# Edits to a minibinder against a Mycetocola Hpt domain-containing protein

The starting design is a 63-residue minibinder that lays its first and third helices against a largely helical site on its target, an Hpt domain-containing protein from Mycetocola.

Target sequence: MVNTPLITTTHPDDTGHPPLLDPAALDSLLDSLESDESALDGFVARFMGHWPARLQRAELSIRSLDTVAAQDCALSIKVAAQMVGAMQLAAYGAALESLARTGRLHEAEPFLPALQAVGDATLRELAVLRKLDLAA

Starting design: QEEEEDDSTAFVIIIILYSLIRSFSPSSKSKRPELAEILRYIKKNTRSPAAREELSDFIDLLL

Predicted starting complex, target first:
């Protein structure tokens, strides 16, 4: 059986055509929070507010070829993205973690423009979905 | 000094807790403060800025 996902809103990598943002993941998290919208929106806002720092740490560690820092930054991106349903961003985090872990960090820098673009698009979609401001 | 890195352990714990919250029935808010205290202890012993930030965000979610 072959699953064919819907067309994504941004240019994804080729690792499985994940959506930019999966609203069902946020619905599931909200249910787990006993429908506490304030807690969910606070968490999403913190994800959005911390994105520039996550990107900055990834850029610095990749450009300096600091493998340990890059792996940590990539895992941070992967985990944070998974929690808010940002599937494309999580895929980028996973790919960057793999490059760091397998001694291929020198190949990572060309992905930074795409990482930034996907992150920016993710923040815009989250802001629309939860009616939050883009405070960068 | 040379076992697994504390930062890798912190990310594994965050993933496990996220999976538990998503899968577990949230029958009592009283357990969230206990989980937050466990995460504060882990964060106190974690040096990676990235891991500490993710722990902080998860702790804030539980409060």
């Amino acid at each position: 059986m072959v699953n064919t996902p819907l067309i994504t809103t941004t240019h994804p990598d080729d690792t499985g055509h994940p959506p930019l943002l999966d609203p069902a993941a946020l619905d599931s998290l909200l249910d787990s929070l006993e429908s506490d919208e304030s807690a969910l929106d606070g968490f999403v806002a913190r994800f959005m507010g911390h994105w520039p720092a996550r990107l900055q740490r990834a850029e610095l560690s990749i450009r300096s070829l600091d493998t340990v820092a890059a792996q940590d930054c990539a895992l941070s991106i992967k985990v944070a993205a998974q929690m808010v349903g940002a599937m494309q961003l999580a895929a980028y985090g996973a790919a960057l973690e793999s490059l760091a872990r397998t001694g291929r960090l020198h190949e990572a820098e060309p992905f930074l423009p795409a990482l930034q673009a996907v992150g920016d698009a993710t923040l815009r979609e989250l802001a629309v979905l939860r009616k939050l401001d883009l405070a960068a | 000094q040379e076992e697994e890195e504390d930062d890798s352990t912190a990310f594994v714990i965050i993933i496990i807790l996220y999976s538990l919250i998503r899968s577990f029935s949230p029958s009592s808010k009283s357990k969230r403060p206990e989980l937050a205290e466990i995460l504060r202890y882990i964060k106190k012993n974690t040096r990676s800025p990235a891991a500490r930030e993710e722990l902080s965000d998860f702790i804030d979610l539980l409060l």

On helix 1, binder Phe11, Ile15 and Tyr18 cover target Leu75, Val79, Leu29 and Met83. On helix 3, binder Phe58 and Leu61 meet target Met83, Leu33 and Phe43, while Glu53, Glu54, Asp57 and Asp60 pair with target arginines.

All structures and binding outcomes here come from computation, and none has been measured. Each variant is made from, and compared with, the best design so far, called the parent.

Variant 1. Ala50Asn/Asp60Glu/Leu61Ala presumably makes the binder far inferior to the parent at binding the target. In the parent, these helix 3 residues touch target Asp72, Arg46 and the Leu33/Phe43 pair, respectively. The variant cannot be placed reliably on the target, and no single edit can be blamed.

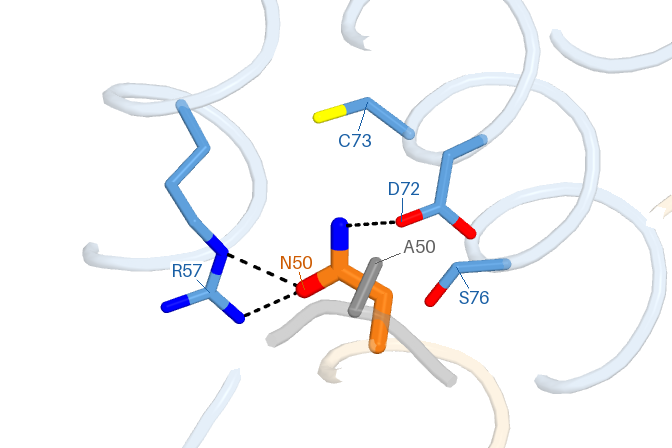
Ala50Asn near target Arg57, Asp72, Cys73 and Ser76, with the old side chain gray, the new one orange and target residues blue. Throughout, dashed lines are the polar contacts of just the one model drawn; a bond that most other predictions lack is treated as absent in the text.

Variant 2. With Ile15Glu, the predicted grip on the target loosens. Ile15, on helix 1, rests against target Val79, and the variant has no dependable bound arrangement. A carboxylate is probably a poor partner for that nonpolar side chain.

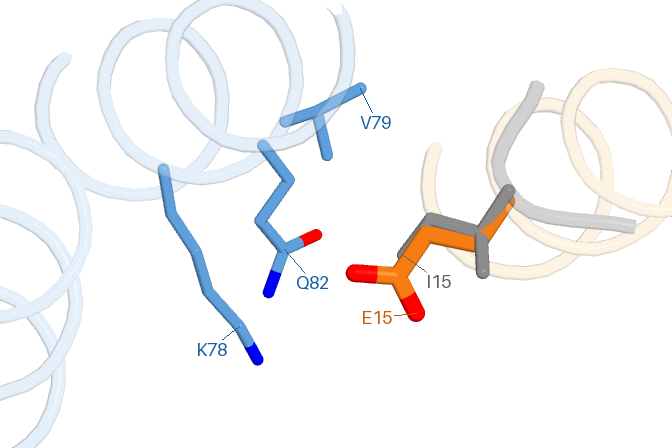
Ile15Glu with target Lys78, Val79 and Gln82.

Variant 3. Arg22Ala/Glu54Asp/Leu61Ile is predicted to strongly disfavor complex formation. In the parent, Arg22 makes a backbone hydrogen bond with target Ser32, Glu54 engages target Arg54 and Ser76, and Leu61 covers target Leu33 and Phe43. The variant's placement is uncertain, leaving the three effects unresolved.

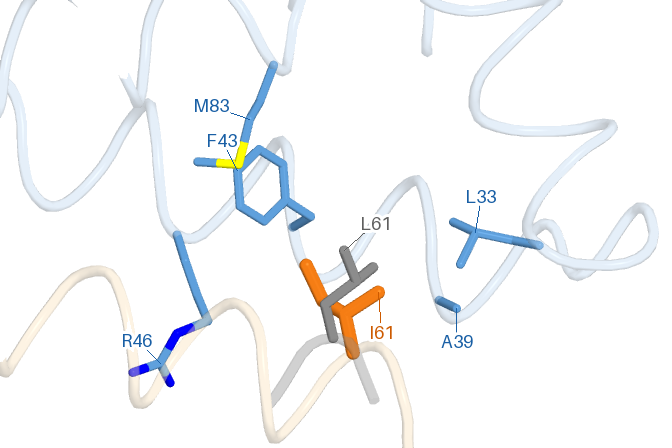
Leu61Ile with target Leu33, Ala39, Phe43, Arg46 and Met83.

Variant 4. The Phe58Tyr variant is expected to bind far less avidly than the parent. Phe58, on helix 3, lies against target Met83. No trustworthy complex emerges, perhaps because the added hydroxyl brings bulk and polarity into a snug, nonpolar spot.

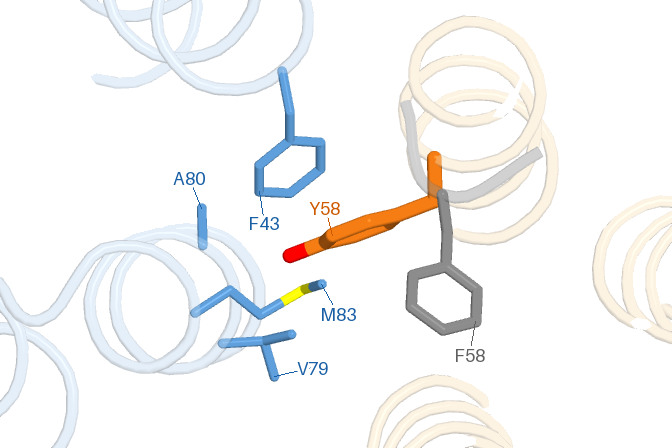
Phe58Tyr laid onto the parent's pose, with target Phe43, Val79, Ala80 and Met83.

Variant 5. The edit Gln1Asn leaves the modelled hold neither tighter nor looser. Neither amide makes a lasting target contact from the binder's N-terminus, and the parent stays.

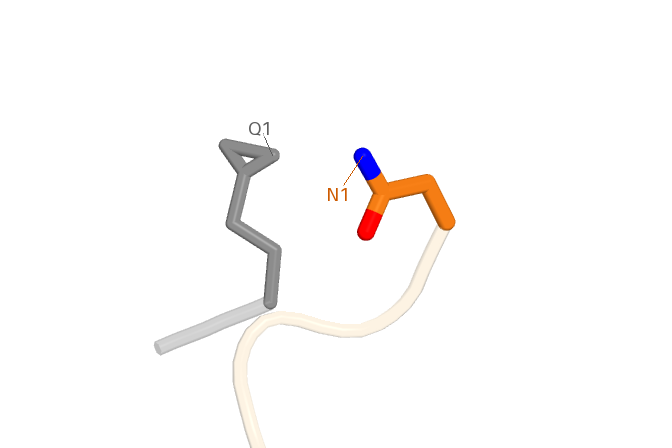
Gln1Asn with the old binder laid onto the new pose and no target residue close enough to draw.

Variant 6. Predicted binding improves after Glu54Leu. Glu54, on helix 3, had a salt bridge with target Arg54 and a hydrogen bond to Ser76. Leucine gives up both and nestles against target Ser76, Val79 and Ala80, while binder Glu53 takes over the bridge. Binder Ile15 also gains contact with target Gln82, and Ser28 a backbone hydrogen bond with target Glu34. Position 54 appears better used to cover nonpolar surface, since its neighbor can serve the arginine. This variant becomes the parent.

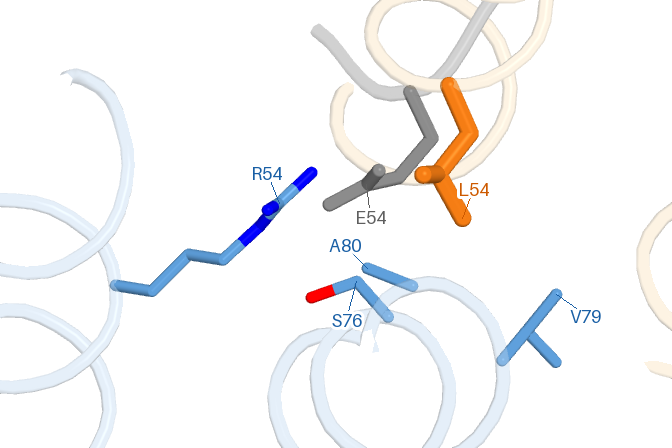
Glu54Leu with target Arg54, Ser76, Val79 and Ala80.

Variant 7. Phe58Leu presumably makes the binder superior to the parent at binding the target. Leucine keeps the ring's contact with target Met83 and adds Phe43, although the newly gained contacts with target Gln82 and Glu34 disappear. Taken with the tyrosine result, this suggests that the spot suits a compact hydrocarbon. The edit is carried forward.

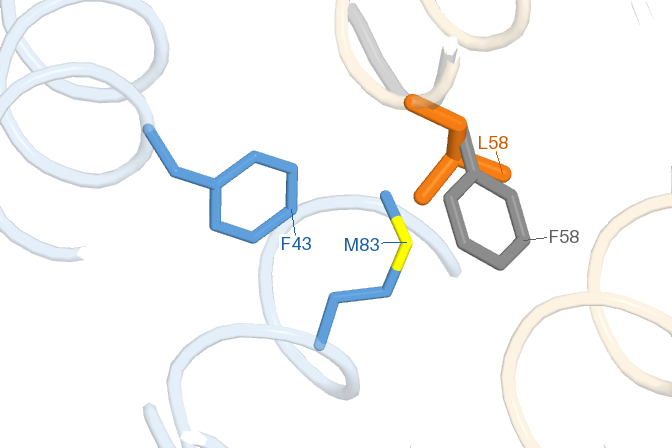
Phe58Leu with target Phe43 and Met83.

Variant 8. With Phe11Trp/Tyr18Phe/Ala50Asn, the computed grip tightens. Trp11 keeps its predecessor's contacts with target Leu75, Ser76 and Val79, and also touches and hydrogen-bonds to Asp72. Phe18 stays on target Leu29 and Met83 but loses the tyrosine's hydrogen bond to the Met83 backbone. Where Ala50 only grazed the target, Asn50 hydrogen-bonds to Arg57 and Asp72 and lies against Cys73 and Ser76. Binder Leu54 trades target Ser76 for Met83. The new hydrogen bonds plausibly help, but credit cannot be divided. All three edits enter the parent.

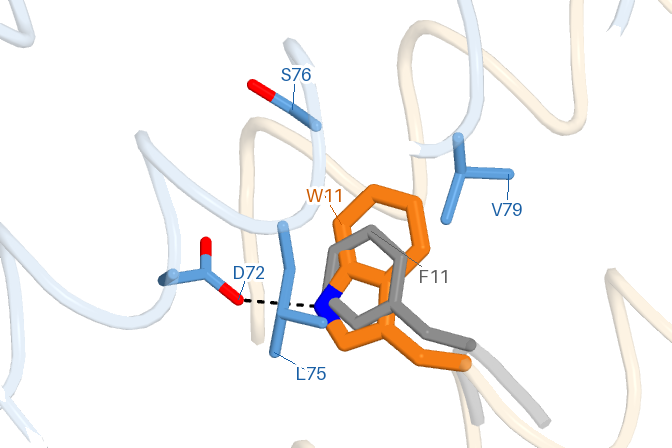
Phe11Trp with target Asp72, Leu75, Ser76 and Val79.

Variant 9. Phe18Leu seems, in the model, to disfavor complex formation. The helix 1 ring spanned target Leu29 and Met83, whereas leucine reaches only Met83. Binder Leu54 loses target Ala80 and Met83, and Leu58 also loses Met83. A new salt bridge from binder Arg32 to target Asp36 apparently cannot compensate for the looser nonpolar cluster.

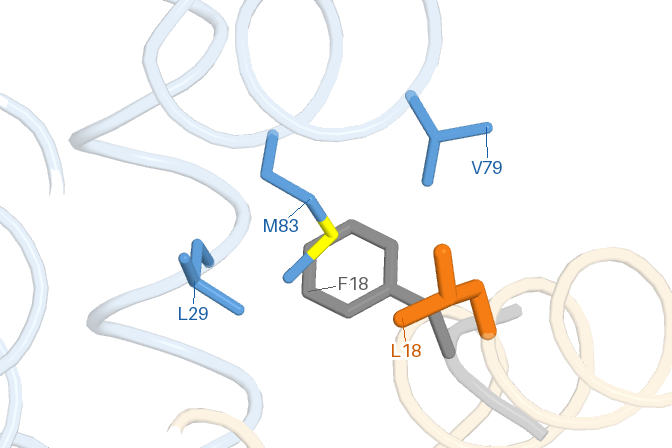
Phe18Leu with target Leu29, Val79 and Met83.

Variant 10. The Leu61Ala variant is predicted to bind far less avidly than the parent. Near the end of helix 3, Leu61 fills a patch formed by target Leu29, Leu33, Ala39 and Phe43. Alanine retains only Phe43, presumably leaving a hollow. Binder Ile21 gains contact with target Ser32, and Arg32 with target Glu34 and Asp36, without rescuing the design. This edit may also have contributed to variant 1's result.

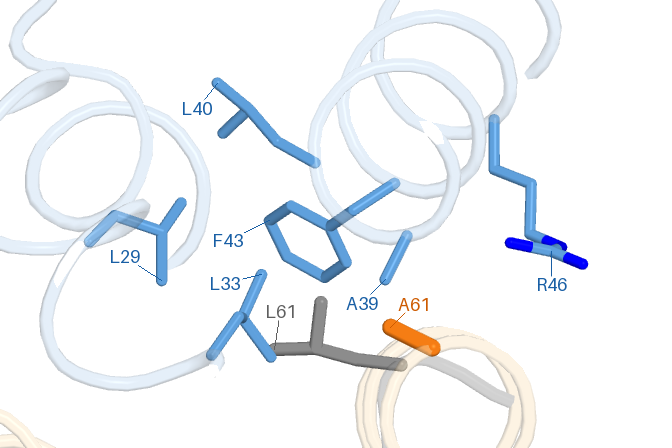
Leu61Ala with target Leu29, Leu33, Ala39, Leu40, Phe43 and Arg46.

Variant 11. The edit Ile21Ala makes the modelled hold much looser. Ile21 only brushes target Leu29 and Ser32, and alanine still brushes Ser32, so direct contacts explain little. Binder Arg22 loses its backbone hydrogen bond with target Ser32, and Asp60 no longer rests against target Arg46. The isoleucine may brace the end of helix 1 in its binding position.

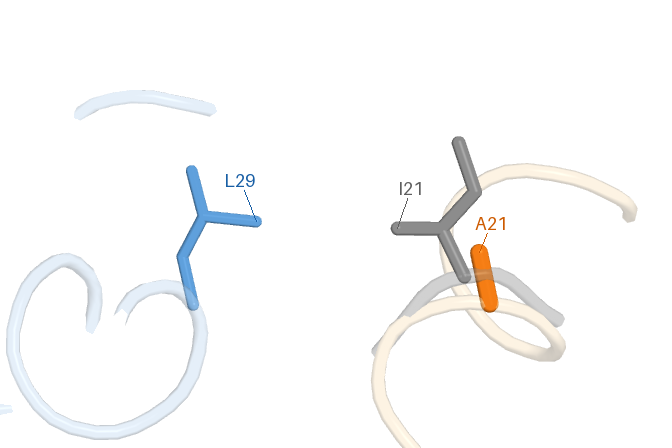
Ile21Ala with target Leu29.

Variant 12. Predicted binding falls sharply after Leu54Lys. Leu54 sits on target Val79, Ala80 and Met83, and the lysine variant finds no convincing placement. Charge probably suits this surface poorly, and unlike the original glutamate, lysine would be repelled by nearby target Arg54.

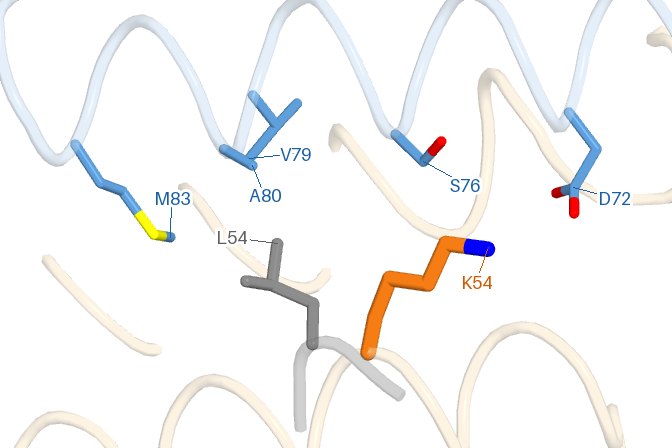
Leu54Lys laid onto the parent's pose, with target Asp72, Ser76, Val79, Ala80 and Met83.

Variant 13. Glu4Arg/Asn50Asp/Leu61Arg presumably makes the binder far inferior to the parent at binding the target, and no reliable complex is obtained. Glu4 merely skims target Gln71. Asp50 would replace a hydrogen-bond donor with a like charge beside target Asp72, and Arg61 would bring charge into leucine's nonpolar patch. Either could be costly, but neither is tested alone.

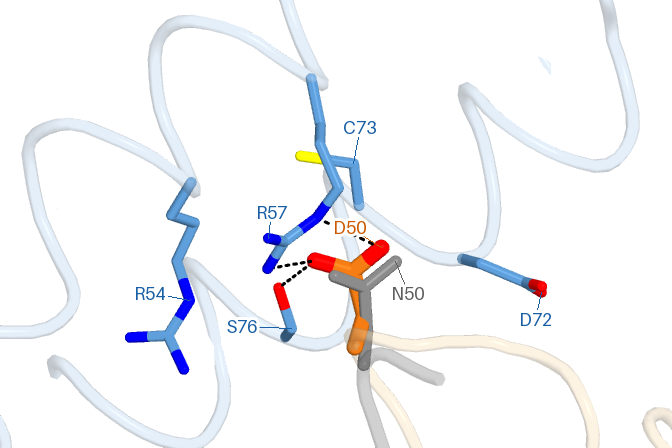
Asn50Asp with target Arg54, Arg57, Asp72, Cys73 and Ser76.

Variant 14. With Ile15Met/Arg32Tyr/Asp57Glu, the predicted grip loosens greatly. Met15 still touches target Val79, while Tyr32, on helix 2, loses the arginine's faint contacts with target Leu33 and Asp36. Glu57 keeps the salt bridge to target Arg46 and still touches His50, but without aspartate's hydrogen bond. Binder Phe18 trades target Leu29 for Gln82, Leu58 loses target Phe43, and Arg22 loses its bond with target Ser32. The scattered losses suggest a shifted fit that cannot be traced to one edit.

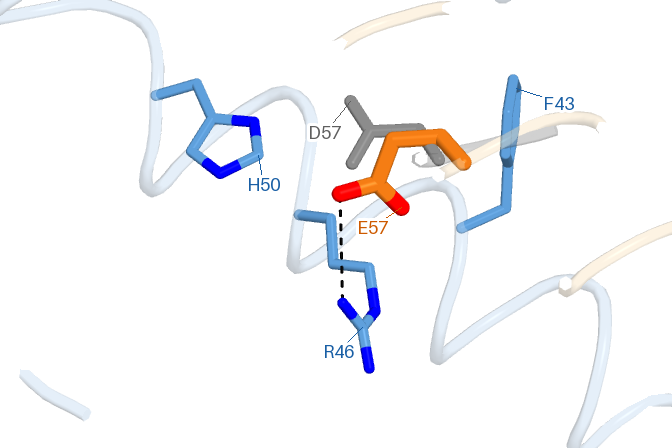
Asp57Glu with target Phe43, Arg46 and His50.

Variant 15. Glu4Asp is expected to leave complex formation essentially unaffected. Shortening this acid early in helix 1 removes only a glancing contact with target Gln71. The parent stays.

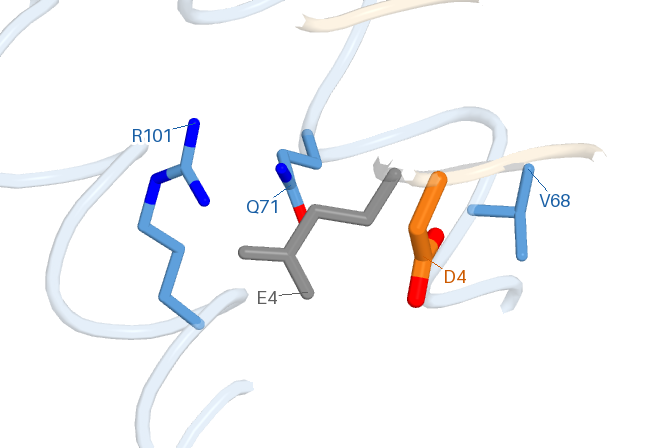
Glu4Asp with target Val68, Gln71 and Arg101.

Variant 16. The Glu53Asn variant is predicted to bind less avidly than the parent. Glu53 lies against target His50 and forms salt bridges with Arg54 and Arg57. The shorter, neutral asparagine only just reaches Arg57, so the lost charge pairing is the likely cause.

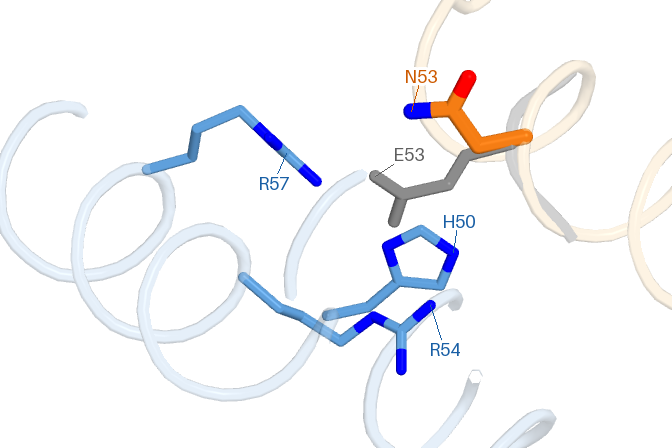
Glu53Asn with target His50, Arg54 and Arg57.

Variant 17. The edits Ser25Asp/Ser27Ile/Glu53Lys make the modelled hold much looser, with no well-defined complex. Of the two loop serines, only Ser27 touches the target, lightly, at Glu34. Lys53 would face the two target arginines with a like charge, making it the natural suspect, although the loop edits may contribute.

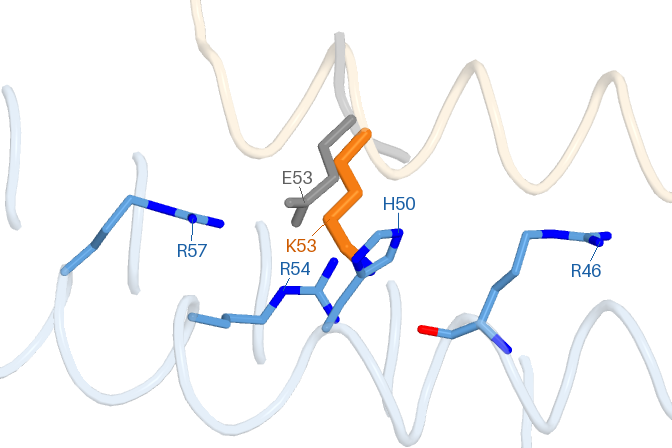
Glu53Lys laid onto the parent's pose, with target Arg46, His50, Arg54 and Arg57.

Variant 18. Predicted binding drops steeply after Ile14Met/Ile15Phe/Asp57Arg. In the parent, Ile14 skims target Val79 and Met83, Ile15 rests on Val79, and Asp57 bonds with target Arg46 and His50. The variant cannot be positioned with confidence. Repulsion from Arg46 and crowding along helix 1 are both possible causes.

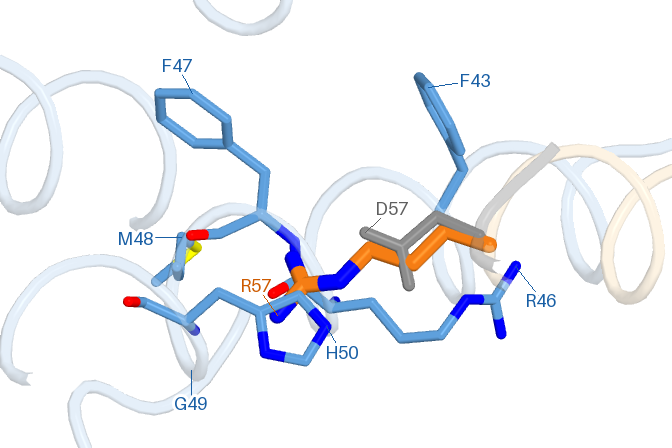
Asp57Arg laid onto the parent's pose, with target Phe43, Arg46, Phe47 and His50.

Variant 19. Asp7Thr presumably leaves the binder on par with the parent at binding the target. Asp7, on helix 1, sits close to the like charge of target Asp72, which threonine only grazes. Removing that charge brings no evident gain, perhaps because the repulsion is weak. The parent stays.

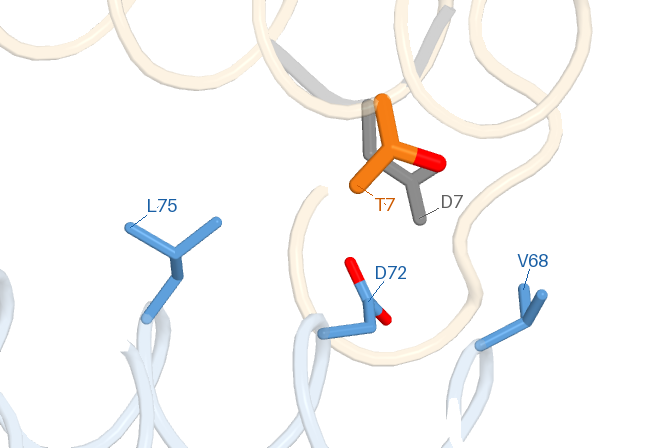
Asp7Thr with target Val68, Asp72 and Leu75.

The best design overall is variant 8, which carries Phe11Trp/Tyr18Phe/Ala50Asn/Glu54Leu/Phe58Leu. It is predicted to bind far better than the starting design, and its interface is modelled with confidence.

Final design: QEEEEDDSTAWVIIIILFSLIRSFSPSSKSKRPELAEILRYIKKNTRSPNARELLSDLIDLLL

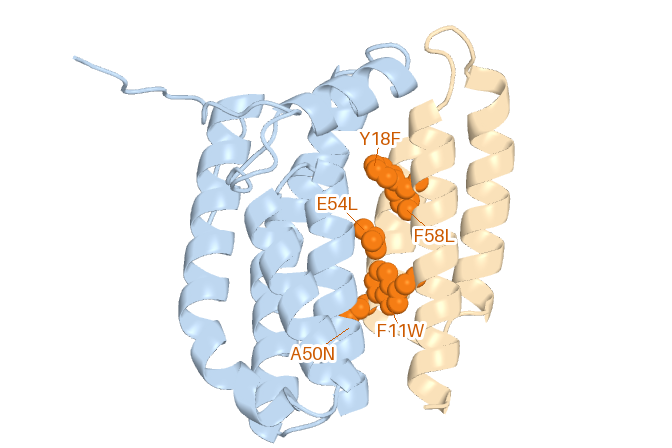
The whole final complex, with the target pale blue, the binder pale orange and side chains that differ from the start as orange spheres.

The predictions favor a nonpolar center for this interface: leucine at binder position 54 over target Val79, Ala80 and Met83, leucine at 58 against Phe43 and Met83, and leucine at 61 filling the patch around Leu33. On helix 1 they favor an aromatic ring at 18, spanning target Leu29 and Met83, and keeping Ile15 and the lightly contacting Ile21.

Around that center, they favor an acid at binder position 53 for target Arg54 and Arg57. The best design also pairs Asp57 and Asp60 with target Arg46 and offers hydrogen bonds from Trp11 and Asn50 to target Asp72, although no variant isolates these residues. The edits tried at binder positions 1, 4 and 7 make little predicted difference. The predictions argue against charge at 15 or 54, tyrosine at 58, smaller side chains at 18, 21 or 61 and, more tentatively, positive charge facing the target's arginines.